Researcher: The target is a Coriobacteriales toxin, possibly just one domain: MVKVHDRVTKRHPELSVAGIRRAWDNRVAMALRETSEQDFYIAIGFDDRGRELEMVSVVEDDGTILIFHAMTPPSKKTLFELGIRGGSR

The starting binder is a nanobody: DVQLQASGGGSVQAGGSLRLSCVASQNIDDFVLMGWYRQVPGSQRERVALISDDDATYAGSVEGRFTISRDNAKNSIYLQMNNLKPEDSAVYYCRAMDYDGYWGQGTQVTVSS

Folding the sequences together gives this model.
């Protein structure tokens, strides 16, 4: 199950729970983060309006994925962590 | 970097109370979630309580006995533990989460029957 923490949409009211869940399902990049001592995932995907989102999630004890950070556009830090260089062709 | 300092652990008889404190090195409003986890040797860390803004959630085994709270002016969260039972004995860890996640040092709680 994929859940979006309420504070994510409170901080980013332009994003919706459904859009964030869709961006997670349509991930174009994903990695386990080395900067935490836990199973944080960092990812980039597209929401239902075509916006590119960065997302951070944690896996709960029952296997639920809780997305507790999402924003658009992705930060340079997230792009760097995922090994994505700027420069479309 | 973010530092979390947990304190308030100790030994207590069953039925007793303890209050854990966790002080963050920065404004706790920066974190989406803060909370308490506990670990018994040989087991995974178990979520005990989480707080986000004014909303708190609890593990079923502690609901009604434990209360998490926050004090933004002191950059702190607290866990009030009442009616303690031997099965509450564990190392308790403070945690904070935003774009990154952070753990505090553990504090031992020991409840004697």

Where do they meet?

Modeller: Numbering each chain sequentially, the nanobody's Asp29 in CDR1 and Asp53 in CDR2 pair with target Arg7. In CDR3, Tyr99 nestles among target Arg33, Ile42, Val56, His69 and Lys77 and hydrogen-bonds to Thr78, while Asp100 pairs with target Arg33. All structures and binding effects here are computed estimates, untested by experiment.

Researcher: Do the nanobody substitutions Ser52 to Ala and Tyr99 to Asn weaken binding?

Modeller: Yes, greatly, the predictions say. Ser52 in CDR2 only grazes target His5 and Arg7, so losing the well-embedded tyrosine seems the likelier cause. The variant has no reliable placement to check.

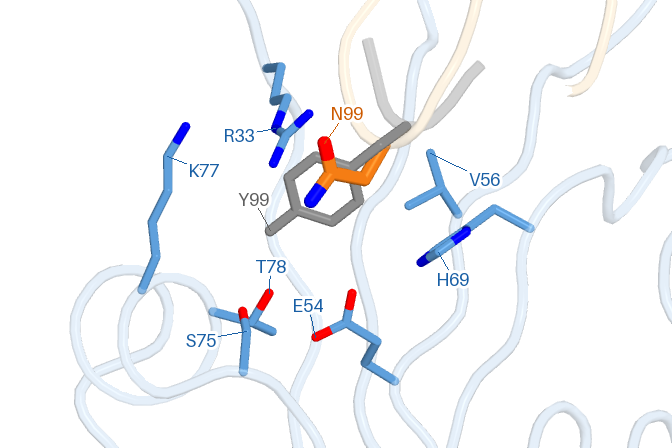
Tyr99 to Asn near target Arg33, Val56 and His69, with the old side chain gray, the new orange and target residues blue. These views use one predicted model apiece and draw its polar contacts as dashes; the text follows the consensus of the predictions, so the two can differ.

Researcher: Tell me what Tyr99 to Glu with Gly101 to Ser does to affinity.

Modeller: It lowers predicted affinity sharply, leaving no dependable pose. Gly101 in CDR3 only skims target Gln38 and Phe40, whereas glutamate at 99 would put charge against greasy target Ile42 and Val56, a plausible penalty.

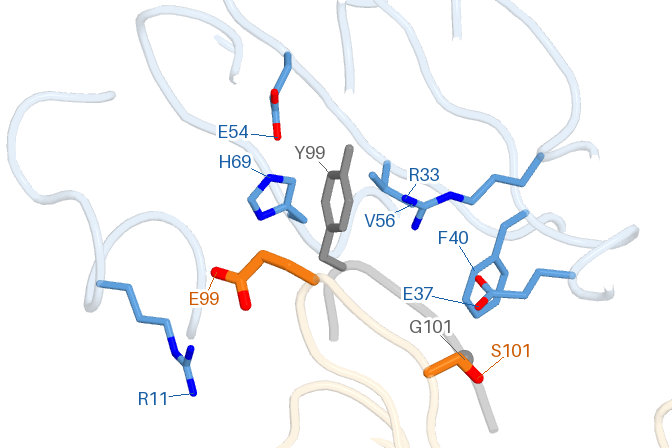
Tyr99 to Glu and Gly101 to Ser near target Arg33, Phe40 and Val56.

Researcher: Can you tell me whether Val32 to Leu with Asp53 to Gly improves or worsens binding?

Modeller: It worsens modelled binding severely, and docking becomes uncertain. Leucine might crowd target His5 and Phe68, where Val32 of CDR1 rests, and glycine cannot keep the salt bridge to target Arg7.

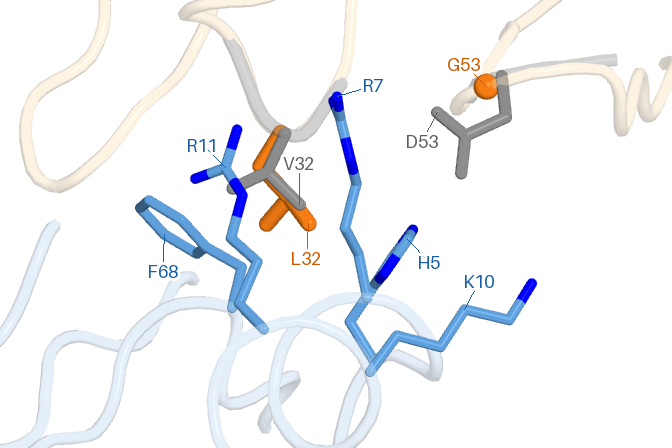
Val32 to Leu and Asp53 to Gly, overlaid on the earlier pose, near target His5, Arg7 and Phe68.

Researcher: How would Leu33 to Ile with Gly101 to Ser change the interaction?

Modeller: It is predicted to strengthen it, making this the working design. Residue 33 in CDR1 trades target His5 for Phe68, a suitably hydrophobic partner. Ser101 hydrogen-bonds to target Glu34 and touches Phe40, while framework Tyr37 and Arg47 engage target Asp39. Either substitution could be responsible.

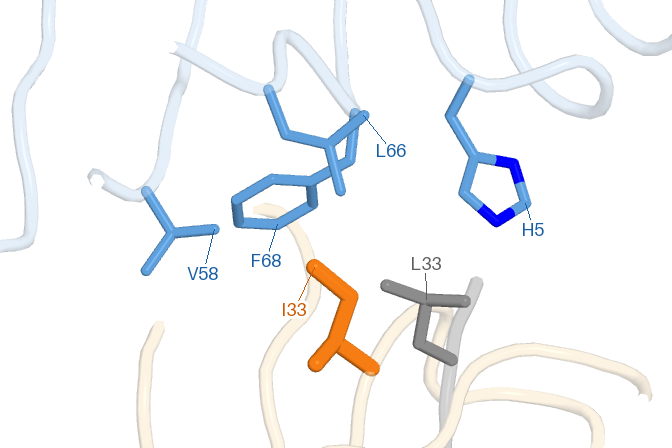
Leu33 to Ile near target His5, Val58 and Phe68.

Researcher: Do Thr57 to Lys and Tyr58 to Ala weaken binding?

Modeller: No, they strengthen it in the model, and both carry forward. In CDR2, Thr57 has no lasting partner, but lysine forms a salt bridge with target Glu60, despite target Lys3 nearby. Alanine gives up only a faint touch on target Asp61. The bridge may explain the gain, though the effects are not separated.

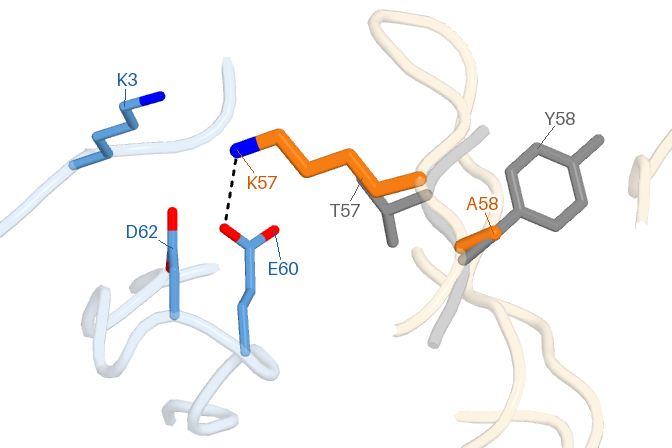
Thr57 to Lys and Tyr58 to Ala near target Lys3 and Glu60.

Researcher: Tell me what Tyr99 to Arg does to affinity.

Modeller: It lowers predicted affinity. Arginine bridges to target Glu54 and Glu81, but leaves Ile42 and Val56 and approaches the positive Arg33 and Lys77. The new bridges apparently cannot replace the ring's packing.

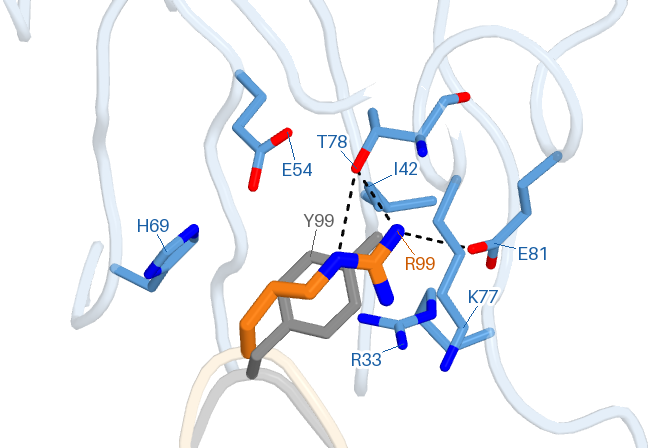
Tyr99 to Arg near target Ile42, Glu54, Lys77 and Glu81.

Researcher: Does Tyr99 to Ser improve or worsen binding?

Modeller: It worsens it greatly, by prediction. Serine keeps the backbone hydrogen bond to target Arg33 and touches His69, but loses Ile42, Val56, Lys77 and Thr78. It seems too short to span this pocket.

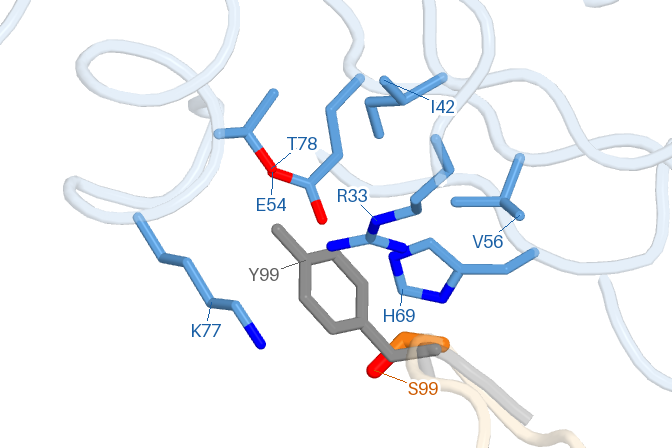
Tyr99 to Ser near target Ile42, His69 and Thr78.

Researcher: How would Leu50 to Met change the interaction?

Modeller: It is expected to strengthen it, so Met50 joins the working design. Leucine at this CDR2 position lies against target Val58, while methionine merely brushes Val58 and Glu60. The contacts do not explain the gain.

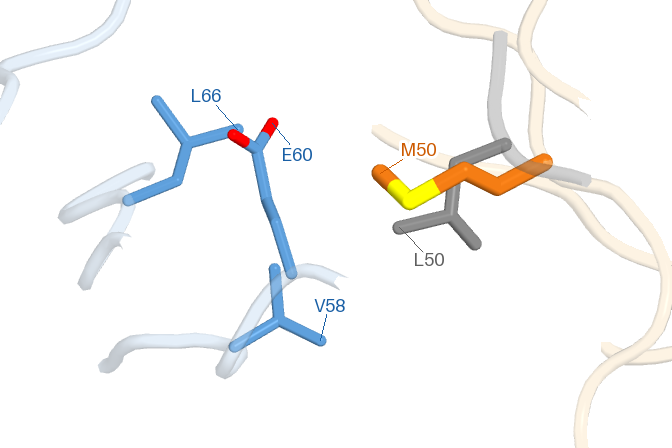
Leu50 to Met near target Val58, Glu60 and Leu66.

Researcher: Does Lys57 to Thr with Tyr99 to Gly weaken binding?

Modeller: Yes, predicted binding falls. The bridge to target Glu60 goes, and residue 99 retains only its backbone bond to target Arg33. Why this costs less than serine did is unclear.

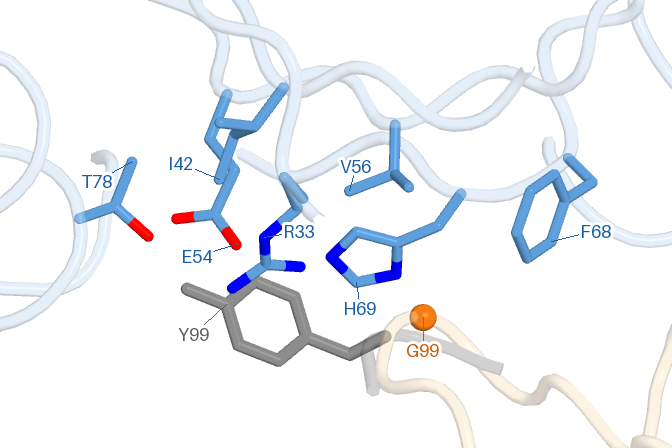
Tyr99 to Gly near target Arg33, Ile42 and Val56.

Researcher: What does Asp98 to Tyr with Ser101 to Phe do to affinity?

Modeller: It lowers computed affinity steeply, with no trustworthy pose. In the working design, Asp98 of CDR3 pairs with target Arg11, and Ser101 bonds to target Glu34. Both substitutions trade a small polar partner for a bulky ring.

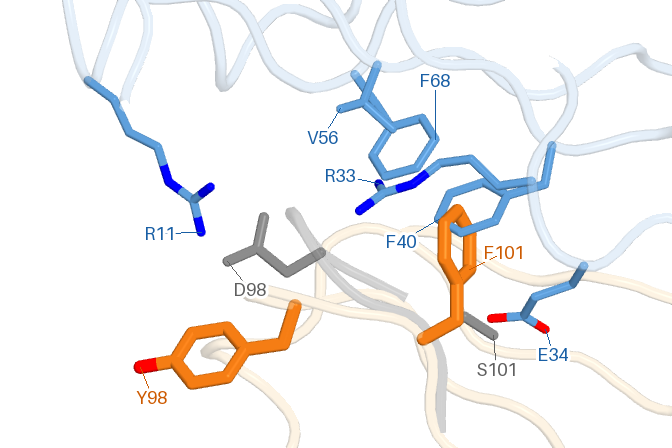
Asp98 to Tyr and Ser101 to Phe, overlaid on the earlier pose, near target Arg11, Glu34 and Phe40.

Researcher: Can you tell me whether Met50 to Tyr with Asp53 to Glu improves or worsens binding?

Modeller: It worsens predicted binding greatly, and no convincing complex emerges. Glutamate keeps the charge but may be too long to pair well with target Arg7, or tyrosine may crowd target Val58.

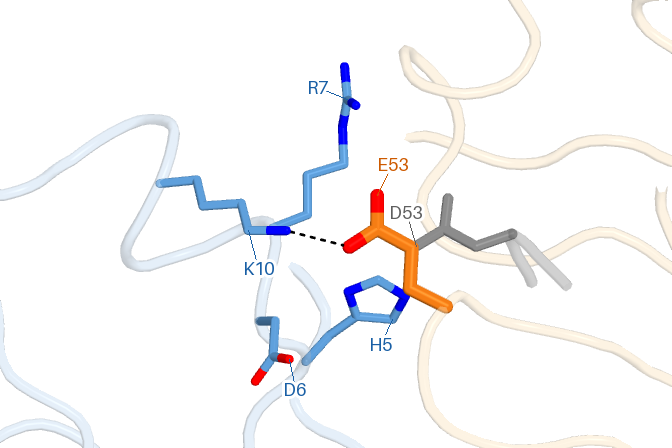
Asp53 to Glu near target His5, Asp6 and Arg7.

Researcher: How would Asp100 to Leu change the interaction?

Modeller: It would weaken it drastically in the model, leaving the placement unresolved. Asp100 now bridges target Arg33 and Lys77, and leucine offers neither a countercharge, which suggests the acid matters.

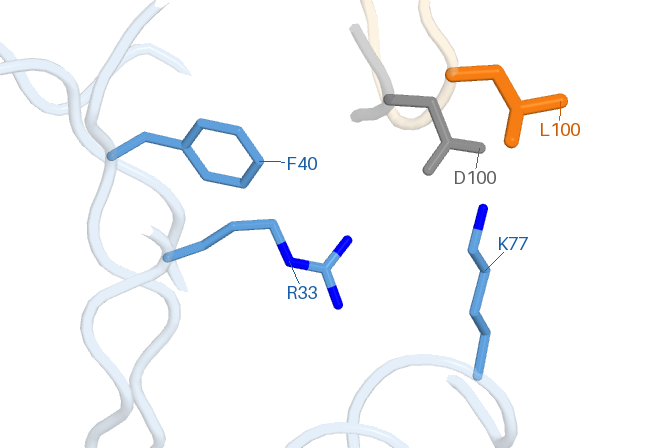
Asp100 to Leu near target Arg33, Phe40 and Lys77.

Researcher: Do Arg95 to His and Asp98 to Met weaken binding?

Modeller: Yes, a large loss is predicted, without a credible pose. Arg95 in CDR3 pairs with target Glu34 and Asp39, and Asp98 with target Arg11. Mostly neutral histidine and uncharged methionine would probably forfeit those bridges.

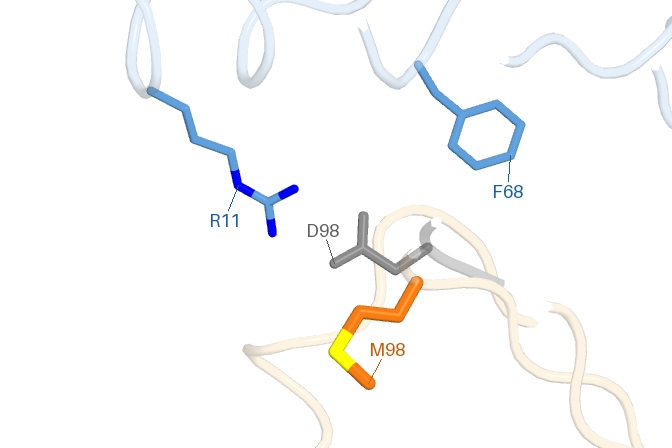
Asp98 to Met, overlaid on the earlier pose, near target Arg11 and Phe68.

Researcher: Tell me what Val32 to Thr with Tyr99 to Arg does to affinity.

Modeller: It lowers modelled affinity. Threonine, shaped like valine, still meets target His5, Arg7 and Phe68. Arginine again exchanges hydrophobic packing for mixed charges, which probably accounts for the decline.

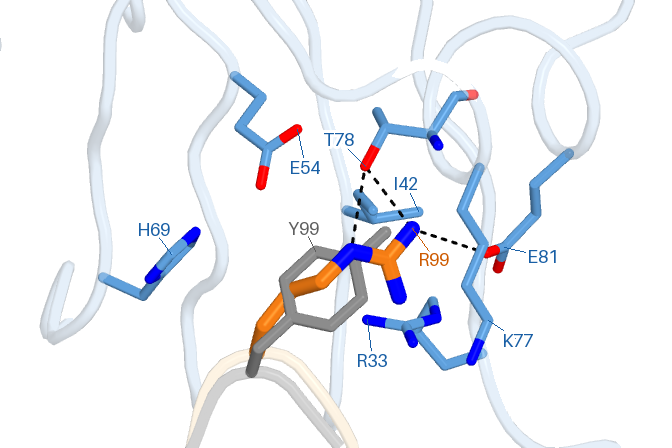
Tyr99 to Arg near target Arg33, Glu54 and Glu81.

Researcher: Does Ile33 to Leu with Tyr99 to Glu improve or worsen binding?

Modeller: It worsens it considerably in the predictions. Leucine keeps target Phe68 but swaps Val58 for Leu66. Glutamate holds only target His69 and the backbone bond to Arg33, so the vacated pocket looks the larger problem.

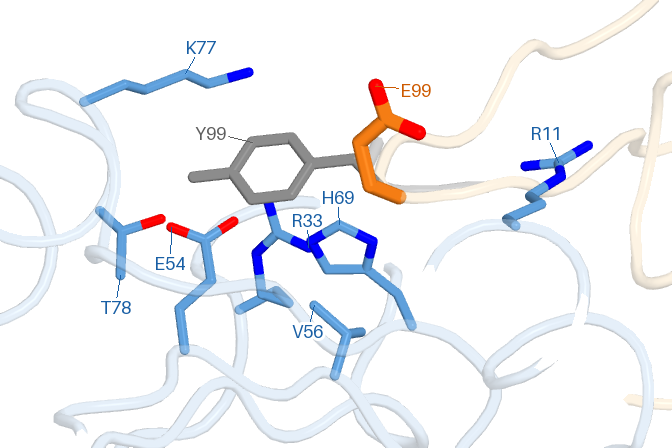
Tyr99 to Glu near target Arg33, Val56 and His69.

Researcher: How would Arg95 to Lys with Asp100 to Tyr change the interaction?

Modeller: It is expected to weaken it. Lysine still pairs with target Glu34 and takes Glu37 instead of Asp39. Tyrosine only grazes target Arg33, Phe40 and Lys77, so the lost Asp100 bridges are the likelier cost.

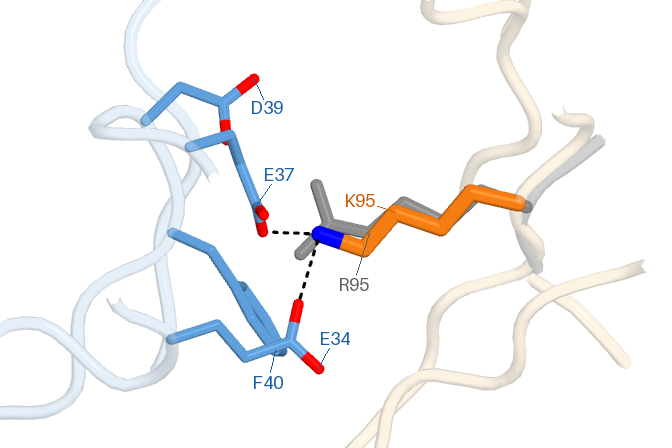
Arg95 to Lys near target Glu34, Glu37 and Asp39.

Researcher: Does Ser101 to Thr weaken binding?

Modeller: Yes, predicted binding drops sharply, with no settled pose. Threonine keeps a hydroxyl, but its extra methyl may not fit where serine meets target Glu34 and Phe40.

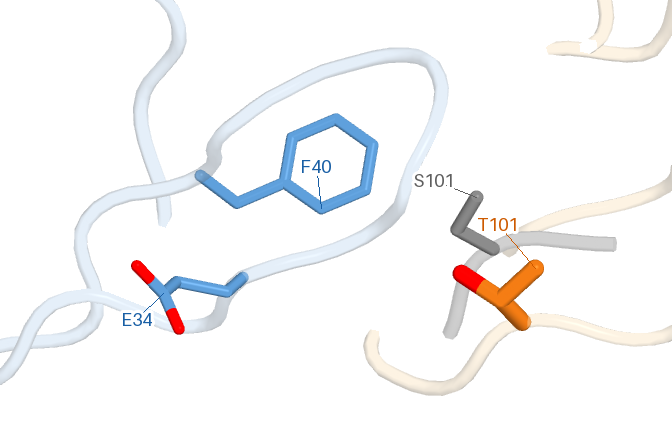
Ser101 to Thr near target Glu34 and Phe40.

Researcher: What does Met97 to Phe with Asp100 to Ile do to affinity?

Modeller: It lowers computed affinity greatly. Met97 in CDR3 lies against target Phe40 and Phe68; phenylalanine keeps Phe68 but exchanges Phe40 for Gln38 and Val58. Isoleucine finds no lasting partner, the nanobody shifts, and its Asp29 releases target Arg7. Added bulk, lost charge or both could be responsible.

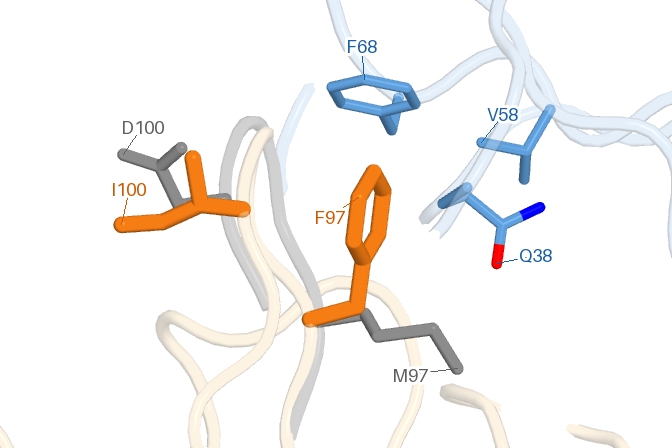
Met97 to Phe and Asp100 to Ile, with the old binder overlaid on the new pose, near target Gln38, Val58 and Phe68.

Researcher: Can you tell me whether Ile33 to Tyr improves or worsens binding?

Modeller: It worsens modelled binding severely. Tyrosine keeps target Val58 but leaves Phe68 for Leu66. The nanobody also loses Asp29's salt bridge to target Arg7 and Tyr37's bond to target Asp39, suggesting the ring is too large to seat neatly.

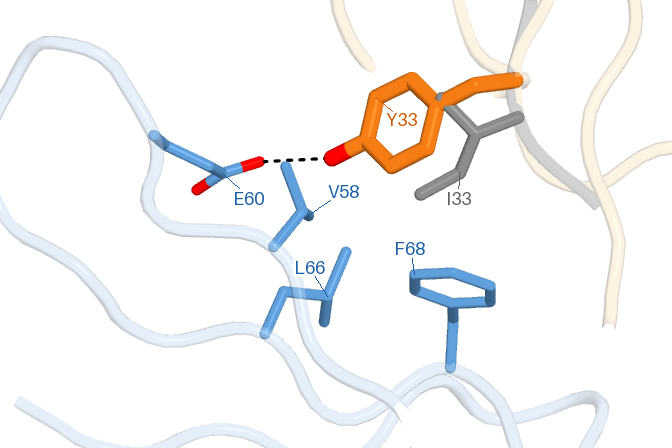
Ile33 to Tyr near target Val58, Leu66 and Phe68.

Researcher: Which design comes out best?

Modeller: The working design with Ile33, Met50, Lys57, Ala58 and Ser101, predicted to bind far better than the start, with a confidently modelled interface: DVQLQASGGGSVQAGGSLRLSCVASQNIDDFVIMGWYRQVPGSQRERVAMISDDDAKAAGSVEGRFTISRDNAKNSIYLQMNNLKPEDSAVYYCRAMDYDSYWGQGTQVTVSS

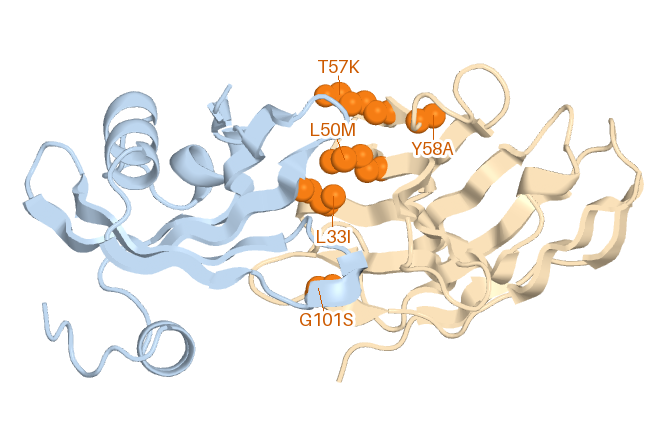
The final complex, with the target pale blue, the binder pale orange and side chains differing from the start as orange spheres.

Researcher: What does this target want from a binder?

Modeller: The predictions favor tyrosine at nanobody position 99, packing against target Ile42, Val56 and His69 and bonding to Thr78. They favor modestly sized hydrophobic residues at 32, 33 and 97 around target Phe68, methionine over leucine at 50, and a small serine at 101 beside target Glu34.

Complementary charges complete the modelled interface. The nanobody's Asp29 and Asp53 meet target Arg7, Asp98 meets Arg11, and Asp100 meets Arg33 and Lys77. Its Arg47, Lys57 and Arg95 face the target's acids, including Glu34, Asp39 and Glu60. Several of these preferences rest only on contacts or paired substitutions. The clearest things to avoid, by prediction, are shrinking or charging residue 99, removing the acid at 100, and adding bulk at 33 or 101.